Interviewer: What surface of the target does the binder cover?

Designer: A mostly helical face of bacterial tRNA 2-thiouridine synthesizing protein A, where hydrophobic side chains lie beside acidic and basic ones. The binder is a nanobody. All structures here are modelled, and every verdict on binding is a prediction drawn from them, not a measurement.

Interviewer: The target sequence is: MRWDAGRMGCGELIVGLKQRLATLPPGSSLELLAEDPGVSEDLPAWCRLTGHRLVEAHPPRYVIEPRKEA

The starting nanobody is: QVQLVESGGGLVQAGGSLRLSCAASGFTVSRASSGWYRQAPGKEREFVAAILSASGSTYYADSVKGRFTISRDNAKNTVYLQMNSLKPEDTAVYYCAVDIKDEYDPYLGTLYWGQGTQVTVSS

Numbering runs sequentially along each chain, without an antibody scheme. What happens with the binder's Lys101 to Arg, in CDR3?

Designer: Lys101 lies against the target's Glu41 and forms a salt bridge with it. The variant comes out ahead in the prediction and becomes the best design so far. Arginine keeps both interactions, and the binder's Ser55 now touches target Cys10. Its broader charged group may suit Glu41 better, though the contacts change little.

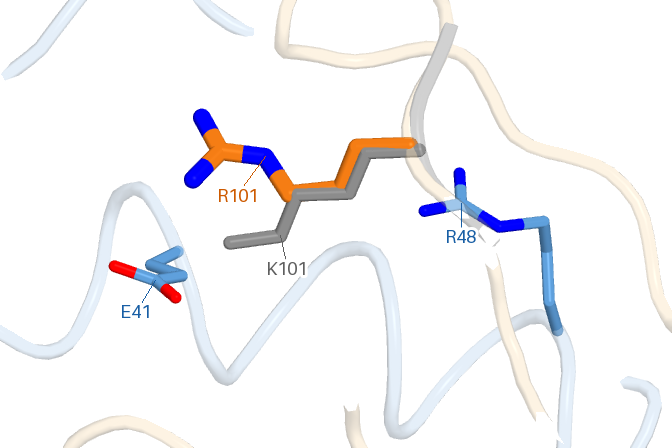
Binder Lys101 to Arg, with the old side chain gray, the new one orange, and target Glu41 and Arg48 blue. Here and below, any dashes link polar atoms that lie close in one sampled model; the description keeps to bonds found in a majority of the models.

Interviewer: And Tyr59 to Trp, in CDR2?

Designer: Tyr59 rests on the target's Ile14, Lys18, Trp46 and Thr50. Computed binding goes down, so tyrosine stays. Tryptophan reaches target Val15 but leaves Thr50, while binder Leu52, Ser55 and Ser57 lose contacts with target Ile14, Cys10 and Gly11, respectively. The larger ring probably displaces the loop.

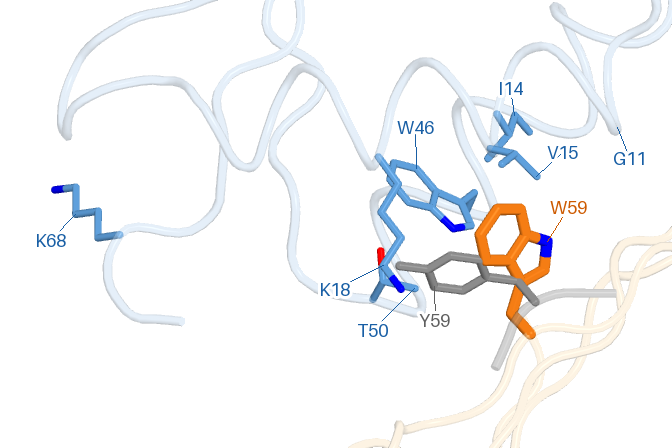
Binder Tyr59 to Trp, with target Ile14, Val15, Lys18, Trp46 and Thr50.

Interviewer: What about Gly109 to Gln, in CDR3?

Designer: Gly109 only grazes the target's Arg48. This variant is predicted to bind far worse and is dropped. Glutamine settles against Arg48, but binder Ser55 leaves target Cys10, and binder Tyr59 leaves target Lys18 and replaces Ser57 in hydrogen bonding to the target's Gly11 backbone. A side chain here may tilt the whole nanobody.

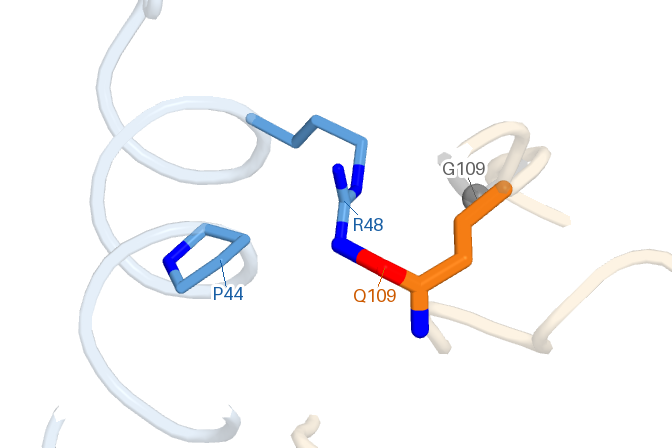
Binder Gly109 to Gln, with target Pro44 and Arg48.

Interviewer: Suppose Ser53 to Arg, Ser55 to Arg, Arg101 to Tyr and Leu108 to Lys come together.

Designer: In CDR2, Ser53 hydrogen bonds to target Glu41, and Ser55 to target Asp42 while touching Cys10. In CDR3, Arg101 pairs with Glu41 and Leu108 skims target Arg48. The combination falls behind in the prediction. The new arginines form salt bridges, Arg53 with Glu41 and Arg55 with target Asp36, and Tyr101 hydrogen bonds to Glu41. However, CDR2 loses its hydrogen bonds to Asp42 and Gly11. The new charge pairs may not repay that loss, but no single substitution can be blamed.

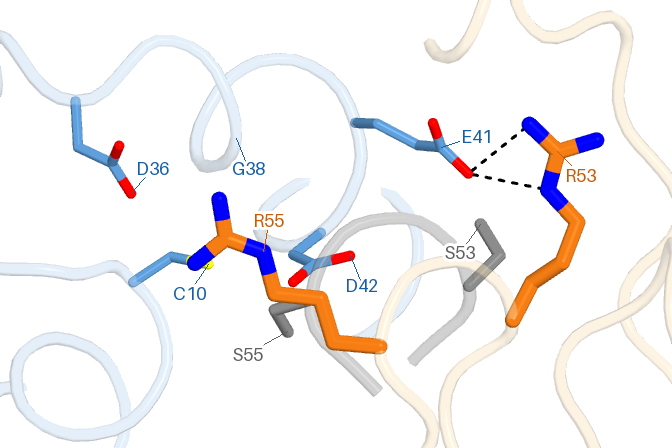
Binder Ser53 to Arg and Ser55 to Arg, with target Cys10, Asp36, Glu41 and Asp42.

Interviewer: How do Ala50 to Leu and Ser53 to Asn fare, both in CDR2?

Designer: Ala50 hardly reaches the target's Leu49, and Ser53 has its hydrogen bond to Glu41. Computed binding goes up, and both substitutions are carried forward. Leu50 lies against target Trp46 and Leu49, and Asn53 keeps the hydrogen bond. Binder Leu52 gains target Ala45, while framework Phe47 loses target Thr50. Better filling of the hydrophobic patch is a plausible reason, although neither substitution appears alone.

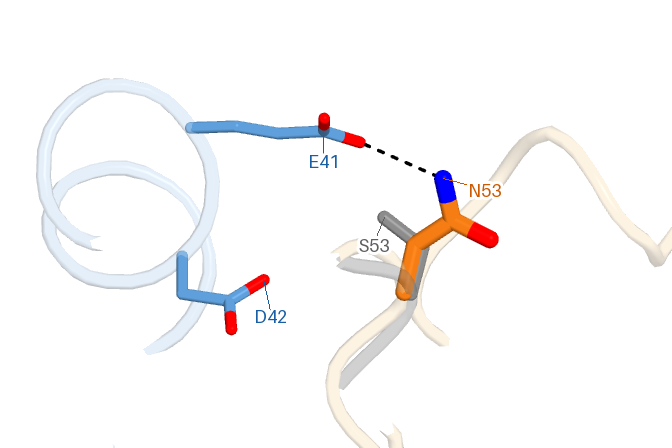
Binder Ser53 to Asn, with target Glu41 and Asp42.

Interviewer: What does Asp102 to Ser do, in CDR3?

Designer: Asp102 has no lasting contact with the target. The prediction is essentially unchanged, and aspartate stays. Serine finds no partner either, which probably explains it.

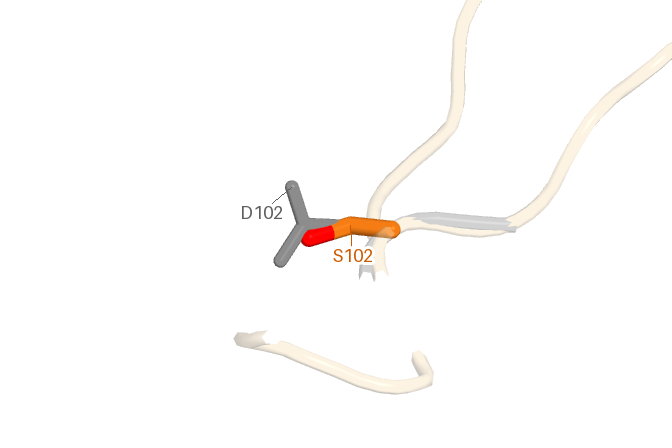
Binder Asp102 to Ser, with no target residue near enough to draw.

Interviewer: And Arg101 to Lys with Thr110 to Ile, in the same loop?

Designer: Arg101 lies along target Glu41 in a salt bridge, while Thr110 makes no consistent contact. The variant comes out about level in the prediction and is not kept. Lysine holds the salt bridge without the packing, and isoleucine just brushes target Arg48. Arginine's earlier advantage may depend on its surroundings, or isoleucine may offset its loss.

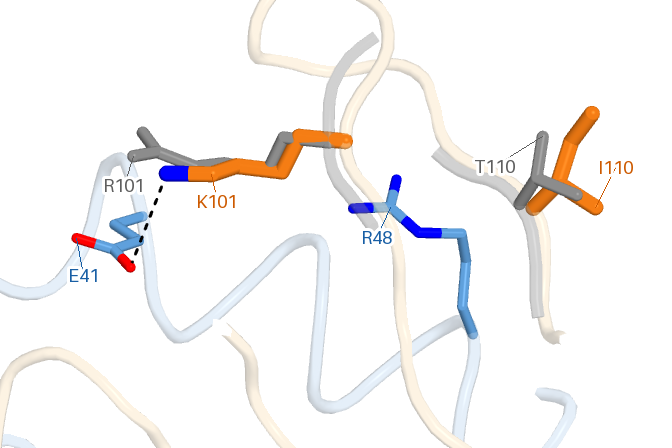
Binder Arg101 to Lys and Thr110 to Ile, with target Glu41 and Arg48.

Interviewer: In CDR2, what about Leu50 to Phe with Leu52 to Ile?

Designer: Leu50 touches the target's Trp46 and Leu49, and Leu52 sits among its Ile14, Asp42, Ala45 and Trp46. By the model, this variant is far less likely to bind, so both leucines stay. It cannot be placed reliably on the target, leaving no contacts to interpret. A bulky ring or altered branching could spoil a close fit.

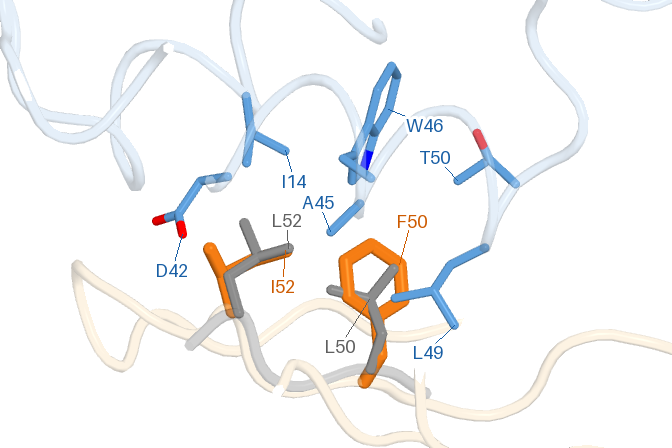
Binder Leu50 to Phe and Leu52 to Ile, with target Ile14, Ala45, Trp46 and Leu49.

Interviewer: What comes of Leu108 to Tyr?

Designer: This CDR3 leucine makes only glancing contact with target Arg48. Computed binding holds about steady, and the substitution is set aside. Tyrosine is just as peripheral, so its ring apparently adds little.

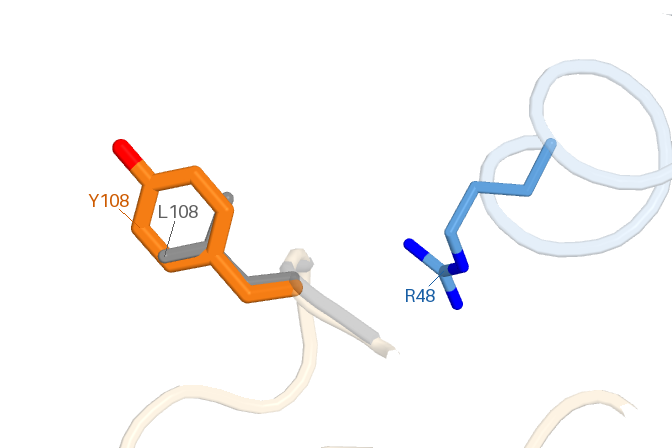
Binder Leu108 to Tyr, with target Arg48.

Interviewer: And Tyr59 to Thr?

Designer: The tyrosine still spans target Ile14, Lys18, Trp46 and Thr50. The variant is predicted to bind worse than the best design so far. Threonine touches Lys18 and hydrogen bonds to Trp46, but gives up Ile14 and Thr50. That bond seems a poor exchange for the surface the ring covers.

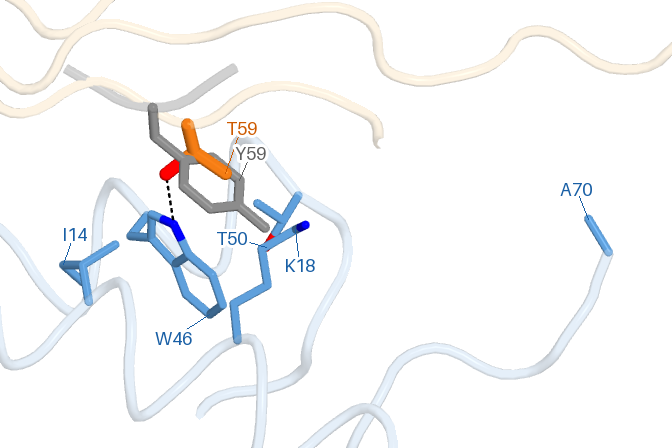
Binder Tyr59 to Thr, with target Ile14, Lys18, Trp46 and Thr50.

Interviewer: How does Leu52 to Ile do by itself?

Designer: Leu52 nestles among target Ile14, Asp42, Ala45 and Trp46. The variant comes out far behind in the prediction, with no dependable binding position. Isoleucine matches leucine in size and is similarly hydrophobic, but branches next to the backbone, so shape is the likely problem. This substitution could account for the earlier result with Phe50.

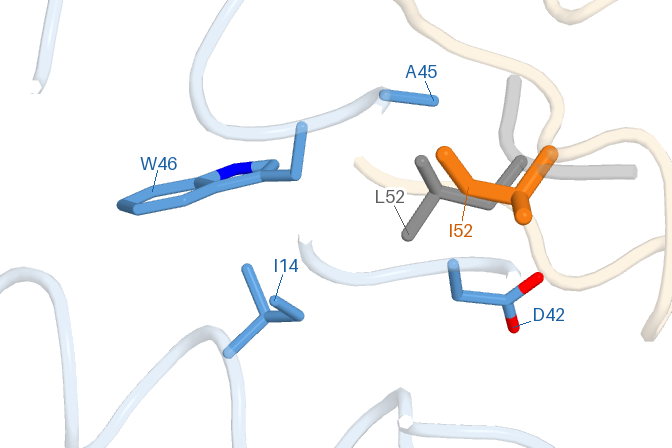
Binder Leu52 to Ile, with target Ile14, Asp42, Ala45 and Trp46.

Interviewer: Take Leu50 to Phe, Leu52 to Glu, Tyr59 to Asp and Leu111 to Phe together.

Designer: The CDR2 residues surround target Trp46, and Leu111 in CDR3 touches target Leu49. Computed binding drops steeply, and the model finds no convincing complex. Carboxylates are costly to bury on a hydrophobic patch, and Glu52 would lie near target Asp42. Those are plausible causes, but the phenylalanines may contribute.

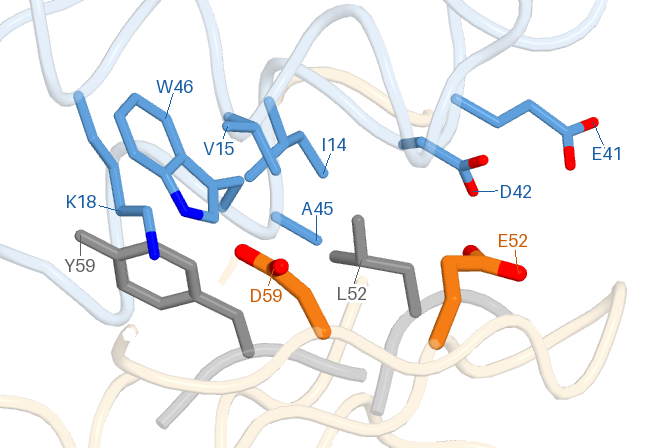
Binder Leu52 to Glu and Tyr59 to Asp, with target Ile14, Lys18, Asp42 and Trp46.

Interviewer: What about Gly35 to Val in CDR1, with Ala54 to Ser in CDR2?

Designer: Gly35 scarcely meets target Leu49. Ala54 rests on target Glu41, and its backbone hydrogen bonds to target Asp42. The pair is predicted to bind far worse, and its placement is uncertain. Both substitutions add bulk, so either might crowd a tight spot.

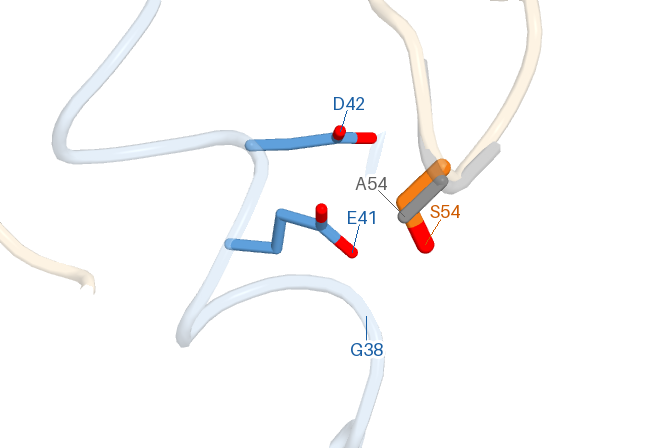
Binder Ala54 to Ser, with target Gly38, Glu41 and Asp42.

Interviewer: And Ser34 to Ala, Asn53 to Asp, Gly109 to Asp and Thr110 to His?

Designer: Ser34 in CDR1 grazes target Leu49, Asn53 hydrogen bonds to target Glu41, Gly109 skims target Arg48, and Thr110 has no stable partner. The model makes this variant much less likely to bind and offers no trustworthy arrangement. Asp53 may repel Glu41, and losing Gly109 may hurt again, but the effects cannot be separated.

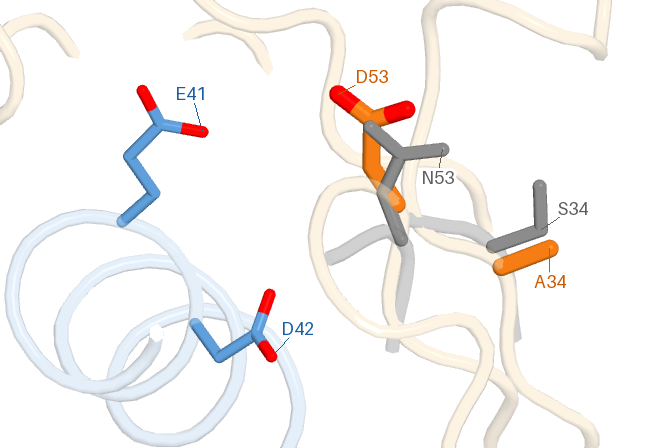
Binder Asn53 to Asp and Ser34 to Ala, with target Glu41 and Asp42.

Interviewer: What happens with Arg31 to Pro and Tyr59 to Arg?

Designer: Arg31 in CDR1 lightly touches target Glu41, while Tyr59 covers the patch around target Ile14 and Lys18. The variant lands far behind in the prediction, without a reliable complex, so the best design so far again stands. Arg59 could repel Lys18, or proline could distort CDR1.

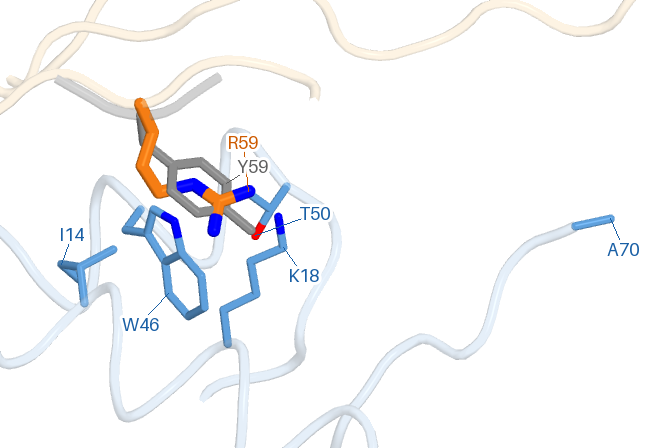
Binder Tyr59 to Arg, with target Ile14, Lys18, Trp46 and Thr50.

Interviewer: How about Ser34 to Tyr, Tyr104 to Asp, Tyr107 to Met and Leu108 to Tyr?

Designer: Tyr107 in CDR3 lies on target Ser40, Ala57 and Pro59, with its backbone hydrogen bonded to target Arg48. Ser34 and Leu108 only brush the target, and Tyr104 has no lasting contact. This variant is predicted to bind better and becomes the best design so far. Met107 keeps the tyrosine's contacts and adds target Pro44, while the other new residues remain marginal or out of contact. Binder Asn53 and Pro106 now press against target Glu41, and binder Phe47 against target Glu69, though framework Asp62 loses its salt bridge to target Lys18. Flexible methionine may fit this surface better, but the credit belongs to the group.

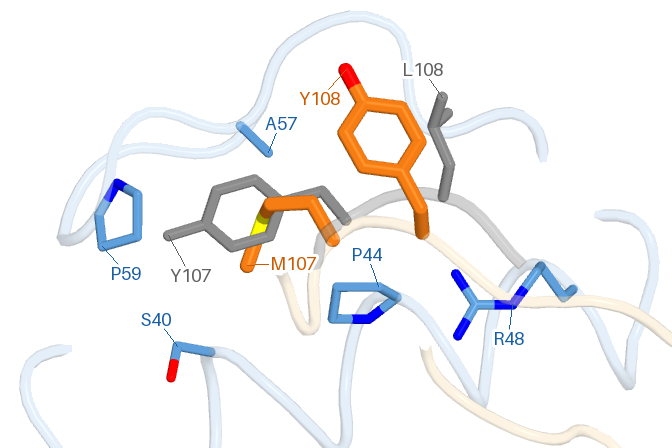
Binder Tyr107 to Met and Leu108 to Tyr, with target Ser40, Pro44, Arg48, Ala57 and Pro59.

Interviewer: And Tyr59 to Val on that design?

Designer: Here Tyr59 touches target Ile14, Lys18, Trp46, Thr50 and Glu69, also hydrogen bonding to Glu69. Computed binding goes down sharply, and tyrosine stays. Valine hardly reaches Ile14, Lys18 or Trp46. The backbone of binder Tyr60 gains a hydrogen bond to Lys18, but the framework loses contacts with target Glu69 and Ala70. Valine is probably too short to span this patch.

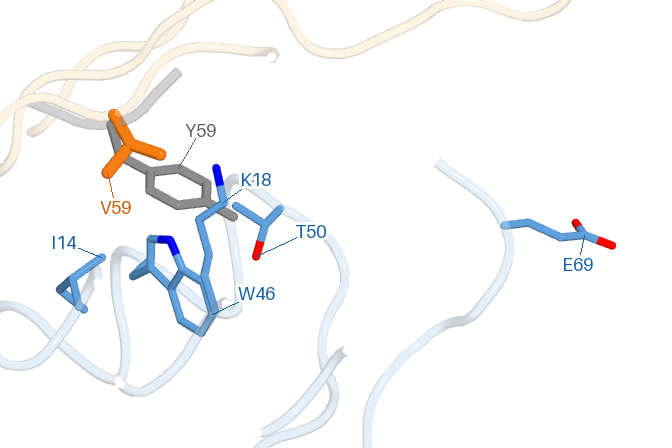
Binder Tyr59 to Val, with target Ile14, Lys18, Trp46, Thr50 and Glu69.

Interviewer: Which design is best overall?

Designer: The one carrying Ser34 to Tyr, Ala50 to Leu, Ser53 to Asn, Lys101 to Arg, Tyr104 to Asp, Tyr107 to Met and Leu108 to Tyr. It is predicted to bind far better than the start, with a confidently modelled interface. Its sequence is: QVQLVESGGGLVQAGGSLRLSCAASGFTVSRASYGWYRQAPGKEREFVALILNASGSTYYADSVKGRFTISRDNAKNTVYLQMNSLKPEDTAVYYCAVDIRDEDDPMYGTLYWGQGTQVTVSS

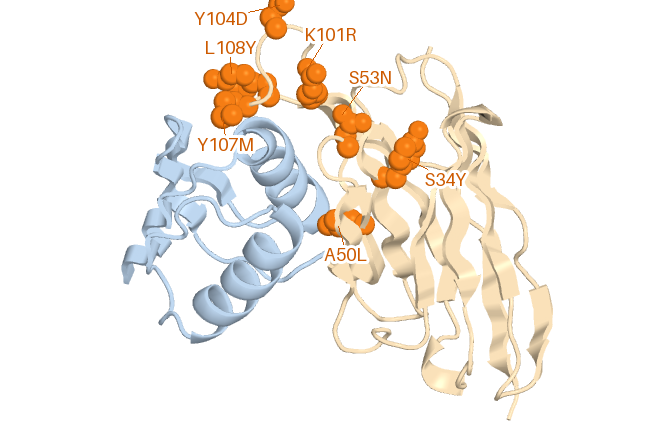
The final complex, with the target pale blue, the binder pale orange, and side chains that differ from the start as orange spheres.

Interviewer: So what does this target want from a binder?

Designer: The predictions favor closely fitted hydrophobic side chains over its Ile14, Trp46 and Leu49. The clearest cases are binder Leu52, where even isoleucine fares badly, and Tyr59, which beats larger and smaller replacements. Leu50 extends that cover, though its gain is shared with Asn53.

At the target's acidic Glu41 and Asp42, they favor a positive residue at binder position 101 and compact, neutral residues at 53 to 55 that hydrogen bond through side chain or backbone. Binder Asp99 pairs with target Arg48, though it is never varied, and Met107 suits the surface around target Pro44 as part of a group of substitutions.

The predictions argue for keeping the binder's Gly109 and, less certainly because the evidence comes from combinations, for avoiding charge at binder positions 52, 53, 55 and 59 and extra bulk at 35 or 54. They give little reward to a new contact that unsettles the existing fit of CDR2.